Target, a carboxyltransferase domain-containing protein from Burkholderiales: MNAPAVPRLHALGDAALLCELPPPATLAAQQRIWALAREAGAWPDVQEVLPGMNNLTLLFDPQQVDAGELELRVL

Starting antibody Fv: VH: QVQLQQSGAELARPGASVKLSCKASGYNFIRIEFQWLKQRPGQGLEWIGAIILYTGKIKFTQKFKDKATLTADKSSTTAYMQLSSLASEDSAVYYCARTDVTDYEFEYWGQGTTLTVSS VL: QAVVTQESALTTSPGETVTLTCRSSTGAVTTKNYANWVQEKPDHLFTGLIGGTSNRLPGVPARFSGSLIGDKAALIITGAQTEDEAIYFCALYIGKLWVFGGGTKLTVL

Structure prediction before any mutation:
Amino acid sequence: MNAPAVPRLHALGDAALLCELPPPATLAAQQRIWALAREAGAWPDVQEVLPGMNNLTLLFDPQQVDAGELELRVL
Amino acid sequence: QVQLQQSGAELARPGASVKLSCKASGYNFIRIEFQWLKQRPGQGLEWIGAIILYTGKIKFTQKFKDKATLTADKSSTTAYMQLSSLASEDSAVYYCARTDVTDYEFEYWGQGTTLTVSS
Amino acid sequence: QAVVTQESALTTSPGETVTLTCRSSTGAVTTKNYANWVQEKPDHLFTGLIGGTSNRLPGVPARFSGSLIGDKAALIITGAQTEDEAIYFCALYIGKLWVFGGGTKLTVL
């Protein structure tokens, strides 16, 4: 991989953001997911952070922050 | 180093419109959110609204929803605020400030644009 | 609608510690309000001091600090200097909108 993979971002309704790294799932990719999970867990406007295999789901209060702002933070 | 340059003083008649600008220079523009504020003589600051440069997403205090129109130009890194149906209460100094959507810090401020609406 | 309340004026002396407070009508101030402190000096010179409740912005002297005290945001100036005479505004993020306080005029005599 010549450059860091860019996550694919999906709004799940108005209160969740799914962040996926492109396949294949690798240890390096999973370490990026865990690092992002730790960073996002400290954001006051994020309620819950759910790491999965090669992905991360952010749960947030849509009255506190918009998905579009969270997307800019992830990128 | 980020600097904000606002457009020059404006003199307008009641009922007219004016368009104010705020140009950001420097780096790190992908997350820029431009904030607009109003300060009447001898008064505190009043937040008008904001626009995210990259997405065009706008937020307003309800009071200004029908008074102000916010736009931005990514290629010049410039935010604009148009004030319509001007009245004497619109006479003020208008400021832009720049925040980053990740931290919401009012780090950089423009020099202000004085608007005088003469009856 | 939300109201942010600050002391209208405070007087201190060089070398003293002074605390400015910032209260929200909607409830206790938390880190979700991203409290900001902004200094206004003569000729409309605005300088950001604190963001995110306690983060000192680049170039801001170390005597300025921010915290939550009880249910309010606070700006603490430890060892005030004569050049700190200014108006200090608090801003709170409430319901995805910014609400500014009326400002505190700090006099340093």

The site had a helical part, formed by target E69, L72 and R73, and a loop part, formed by W43 to D45, P62 to D66 and L75. It offered negative charges at D45, D66 and E69, a positive charge at R73, and nonpolar surface at P44, L72 and L75.

Antibody residues are marked VH or VL, and unmarked residues belong to the target. Numbering is sequential along each chain. All structures and outcomes here were predicted, and none rests on a binding measurement.

## VL K96D

With VL K96D, in CDR-L3, predicted binding was weaker than for the starting design. The lysine had lain along Q63, Q64 and V65, hydrogen bonded to the P62 backbone and formed a salt bridge with D66. The variant could not be placed reliably on the target. Aspartate was probably too short to cover this loop, and its charge would oppose D66.

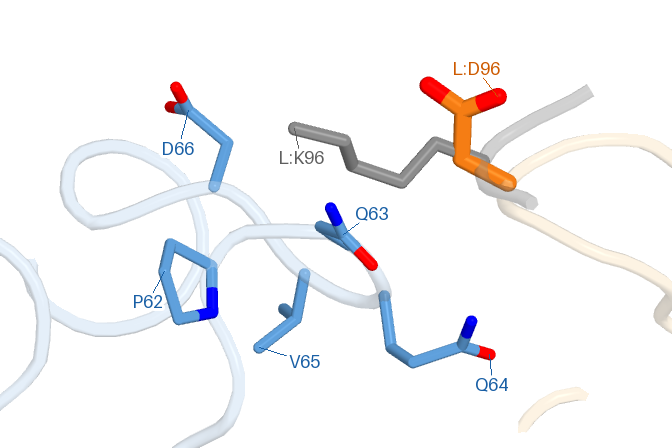
VL K96D beside target P62 to D66, with the old side chain in gray, the new one in orange and target residues in blue. Here and below, any dashes link polar atoms that lie close in one sampled model; the description keeps to bonds found in a majority of the models.

## VH R31K/Y104H

VH R31K/Y104H came out behind the starting design in the prediction. VH R31 had hydrogen bonded to the L75 backbone, and VH Y104 to E69. The shorter replacements may have fallen short of these partners, but the modelled arrangement was uncertain and the two effects could not be separated.

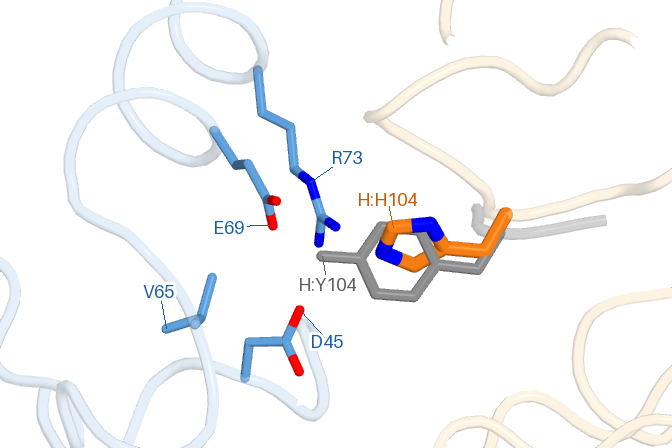
VH Y104H with target D45, V65, E69 and R73.

## VH V101Y

By the model, VH V101Y made the starting design less likely to bind. This CDR-H3 valine had rested against L72 while its backbone hydrogen bonded to R73. No dependable structure of the complex emerged with tyrosine, whose large ring may not have fitted so close to the helix.

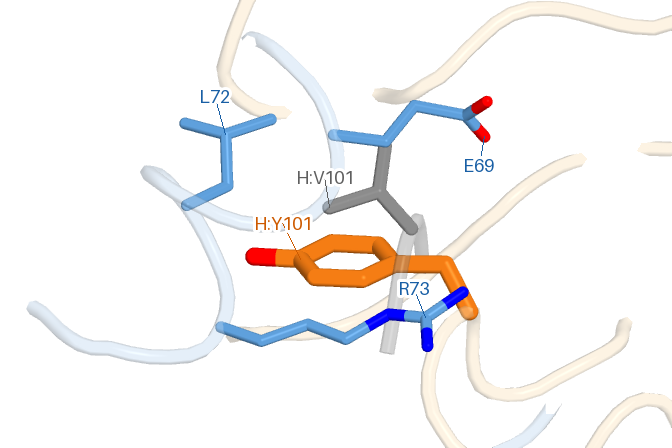
VH V101Y with target E69, L72 and R73.

## VH T102R/VH Y104R/VL Y34S

The variant VH T102R/VH Y104R/VL Y34S was predicted to destabilize the complex relative to the start. Originally, VH T102 had packed against R73 and VH Y104 had hydrogen bonded to E69, while VL Y34 had covered P44 and hydrogen bonded to D45. The new contacts could not be established. An arginine facing R73 and the loss of a ring over P44 were both plausible costs.

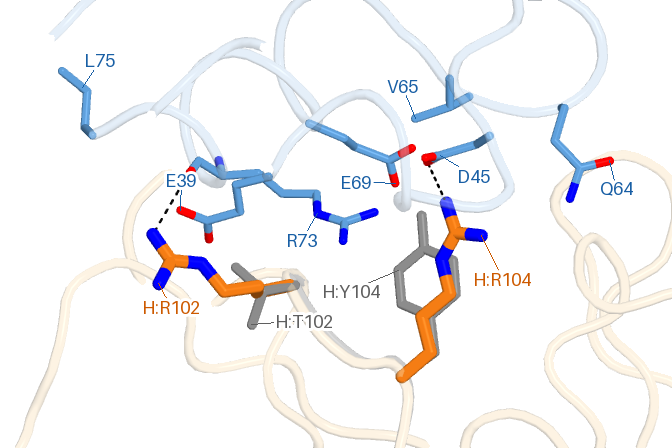
VH T102R/Y104R with nearby target residues, including D45, E69 and R73.

## VH R31D

VH R31D, in CDR-H1, weakened predicted binding, so the starting design stayed in place. The model gave no clear placement for this variant. Unlike arginine, an aspartate side chain cannot ordinarily donate a hydrogen bond, so losing the link to the L75 backbone was a likely cause.

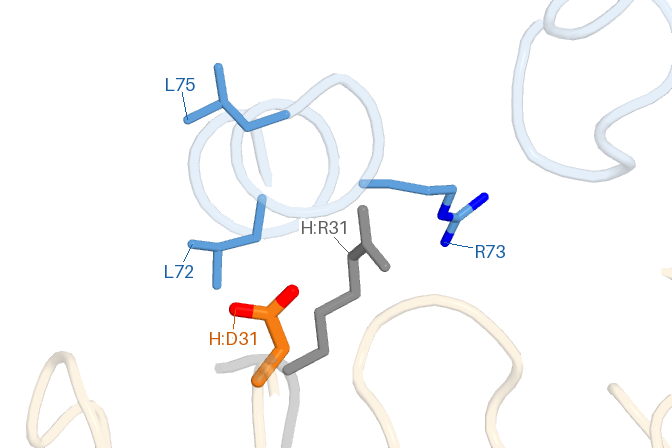
VH R31D with target L72, R73 and L75.

## VH Y104R

On its own, VH Y104R came out ahead in the prediction and became the best design so far. The tyrosine's hydrogen bond to E69 gave way to salt bridges with both D45 and E69. A long, positive side chain joining the two acids apparently outweighed the cost of lying near R73. This suggested that the earlier triple variant had suffered from one or both of its other changes, or from the combination.

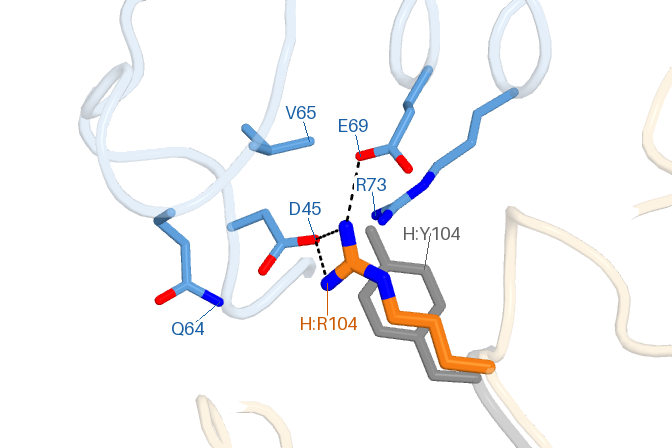
VH Y104R with target D45, Q64, V65, E69 and R73.

## VH I58T

Adding VH I58T strengthened predicted binding, and the change was kept alongside VH Y104R. Neither residue at this CDR-H2 position made a lasting contact with the target, so the contacts did not explain the gain.

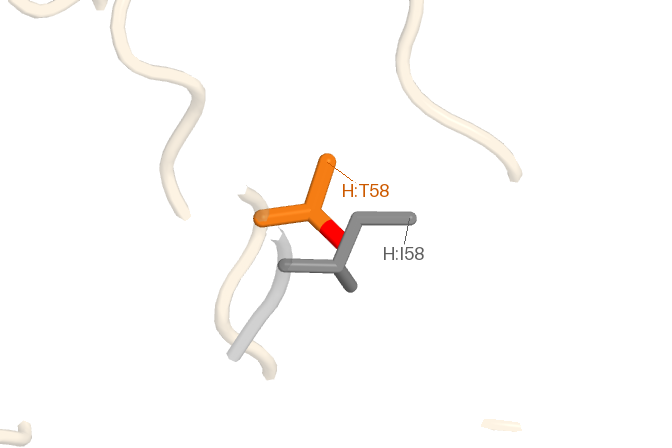
VH I58T, with no target residue near enough to be drawn.

## VH R31E/K57R

The model rated VH R31E/K57R less likely to bind than the best design so far. VH E31 lay against L72 as the arginine had, and VH V101 gained packing with E69. However, VH R57 only grazed D66, where the lysine had formed a salt bridge. Either that lost bridge or the added negative charge near a largely acidic site could have been responsible.

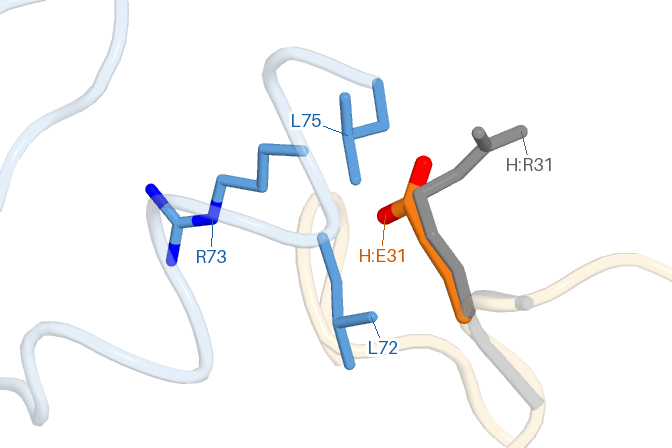
VH R31E with target L72, R73 and L75.

## VL Y34E/Y93W

Predicted binding was much weaker with VL Y34E/Y93W, and the pair was dropped. VL Y34 had packed against P44 and D45 and hydrogen bonded to D45, whereas glutamate set a negative charge beside that acid. VL W93 made a hydrogen bond to the Q64 backbone, where tyrosine had only brushed Q64 and E69.

CDR-H3 was affected too. VH R104 lost its salt bridge with E69, VH T102 left W43, and the backbone hydrogen bond to R73 passed from VH V101 to VH T102. Repulsion from D45 was a reasonable explanation, although the bulky tryptophan may have contributed.

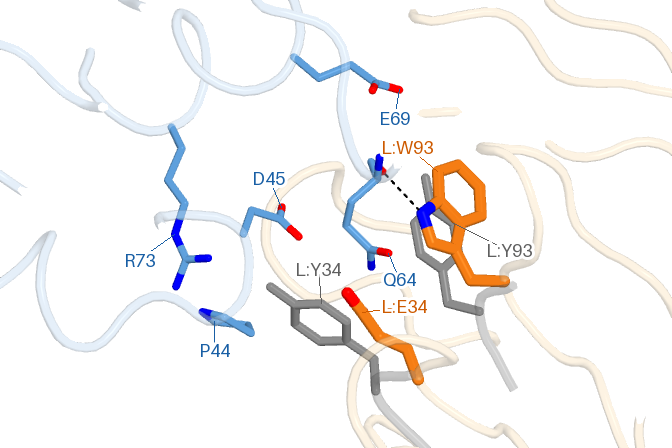
VL Y34E/Y93W with target P44, D45, Q64, E69 and R73.

## VH L53P/VL T31A/VL G95K

VH L53P/VL T31A/VL G95K was predicted to stabilize the complex, and all three changes were carried forward. VH position 53 had no consistent target contact before or after, VL A31 kept the threonine's packing against P44, and VL K95 made only glancing contact with Q63 and Q64.

The clearer differences lay elsewhere: VH I52 now met E69, VH Y54 met L72, and VH V101 shifted from L72 to E69. Proline restricts the backbone and may have settled its CDR-H2 neighbors against the helix, but none of the changes was tested alone.

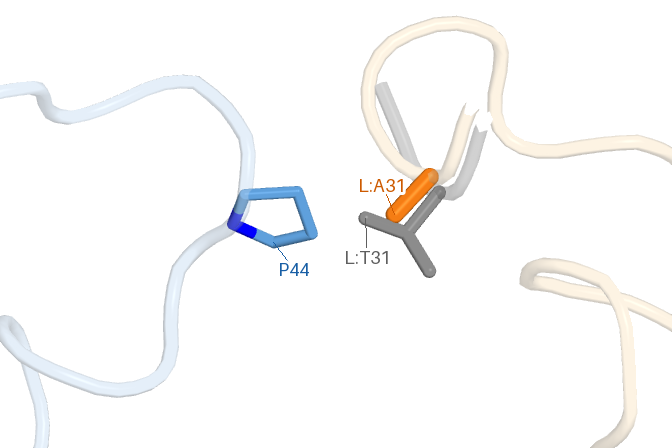
VL T31A with target P44.

## VH E33Y

VH E33Y fell far behind the best design so far in the prediction. It replaced a negative charge close to E69 with a ring that packed against that residue and hydrogen bonded to it. Yet VH I30 lost its contacts with L72 and L75, and VH I52 lost E69. The larger side chain probably displaced its neighbors from the target, costing more than relief of the repulsion could repay.

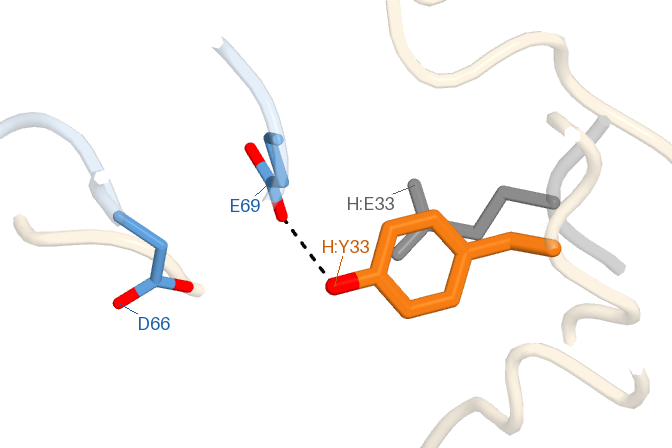
VH E33Y with target D66 and E69.

## VH F29S/VL Y34F

With VH F29S/VL Y34F, the antibody was more likely to bind, by the model, and this became the best design so far. VL F34 still packed against P44 and D45 without the hydrogen bond to D45, suggesting that the ring mattered more than the hydroxyl. VH position 29 made no stable target contact in either form, but nearby VH R31 regained its hydrogen bond to the L75 backbone. The gain could have come from either change.

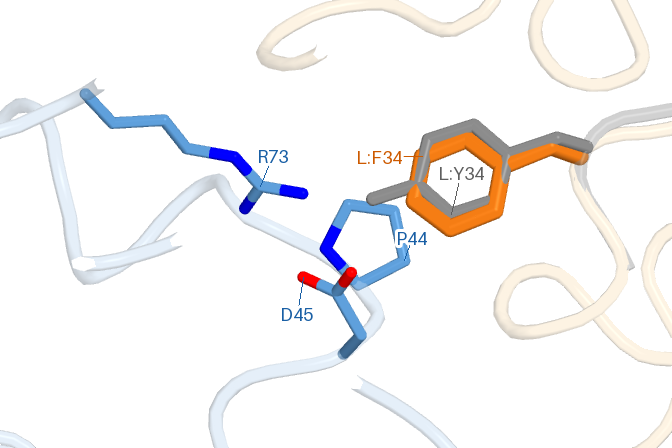
VL Y34F with target P44, D45 and R73.

## VH Y54F

VH Y54F left predicted binding about the same and was not adopted. Both rings rested on L72, so the hydroxyl appeared to add little to this nonpolar contact.

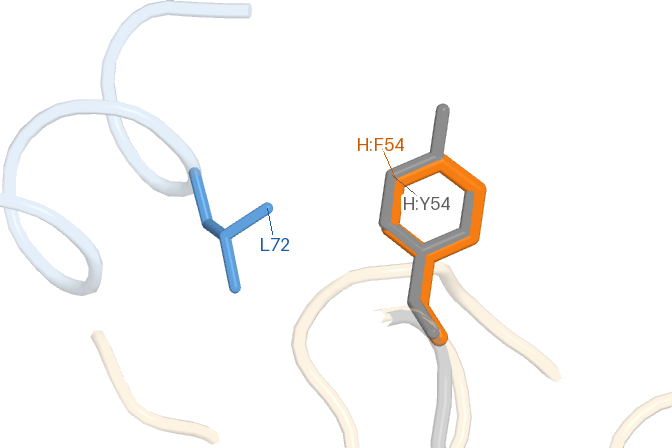
VH Y54F with target L72.

## VH R31W/VL K32I

The pair VH R31W/VL K32I was predicted to destabilize the complex greatly and was not kept. Tryptophan preserved the arginine's packing against L72 and its hydrogen bond to that backbone, but lost the bond to L75. VL I32 packed against P44, D45 and Q64 and made a backbone hydrogen bond to Q64, where lysine had made only faint contact. VH V101 also gained L72, and the VL K95 backbone bonded to Q64.

With so much added contact, the size of the drop was not well explained. The missing L75 bond and the removal of two positive charges were possible causes.

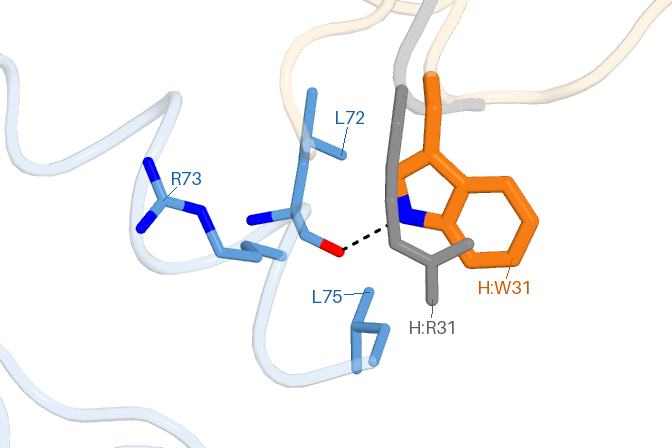
VH R31W with target L72, R73 and L75.

## VL K96A

VL K96A gave weaker predicted binding than the best design so far. Alanine only skimmed Q63 and Q64, giving up the hydrogen bond to P62, the packing along Q63 to D66 and the D66 salt bridge. New hydrogen bonds from VL Y93 to E69 and from the VL K95 backbone to Q64 evidently did not compensate. Together with VL K96D, this pointed to a need for the lysine's reach, its charge or both.

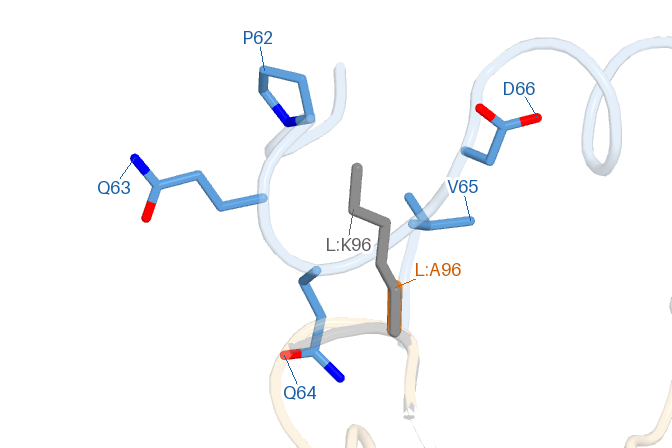
VL K96A with target P62 to D66.

## The resulting design

The best design overall carried VH F29S/L53P/I58T/Y104R and VL T31A/Y34F/G95K. It came out far ahead of the start in the prediction, and its interface was modelled with confidence.

Its sequence: VH: QVQLQQSGAELARPGASVKLSCKASGYNSIRIEFQWLKQRPGQGLEWIGAIIPYTGKTKFTQKFKDKATLTADKSSTTAYMQLSSLASEDSAVYYCARTDVTDREFEYWGQGTTLTVSS VL: QAVVTQESALTTSPGETVTLTCRSSTGAVTAKNFANWVQEKPDHLFTGLIGGTSNRLPGVPARFSGSLIGDKAALIITGAQTEDEAIYFCALYIKKLWVFGGGTKLTVL

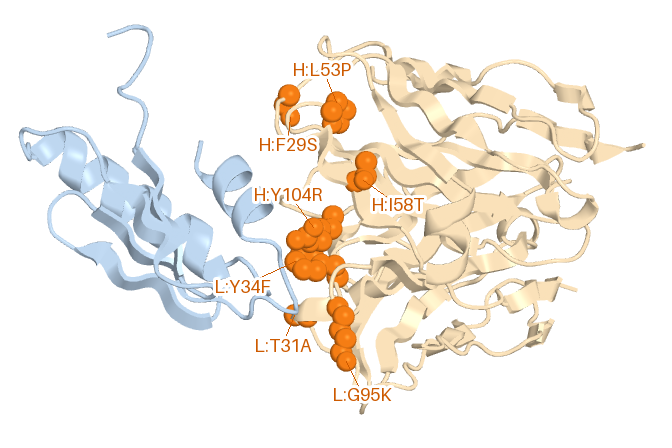
The whole final complex, with the target in pale blue, the antibody in pale orange and side chains that differ from the start as orange spheres.

## What this target wants from a binder

The predictions favored long, positive side chains facing the target's acids: VH R104 between D45 and E69, and VL K96 along the loop from P62 to D66. Single changes supported both. VH K59 also paired with E69 but was never varied. Arginine was preferred at VH position 31, where it bonded to the L72 and L75 backbones, and every variant replacing it fell behind, though only aspartate was tested alone.

Around these polar contacts, the favored design packed VH I30, VH I52, VH Y54 and VH T55 against L72, with phenylalanine serving about as well at VH position 54. Compact VH V101 and VH T102 lay against the helix, while VL A31 and an aromatic ring at VL position 34 covered P44.

The predictions disfavored a short side chain at VL position 96, an acid at VH position 31, and bulky tyrosine at VH positions 33 and 101. Variants that removed the ring at VL position 34 also fared worse, always alongside other changes. Added contacts alone did not ensure stronger predicted binding when existing packing or polar bonds were lost.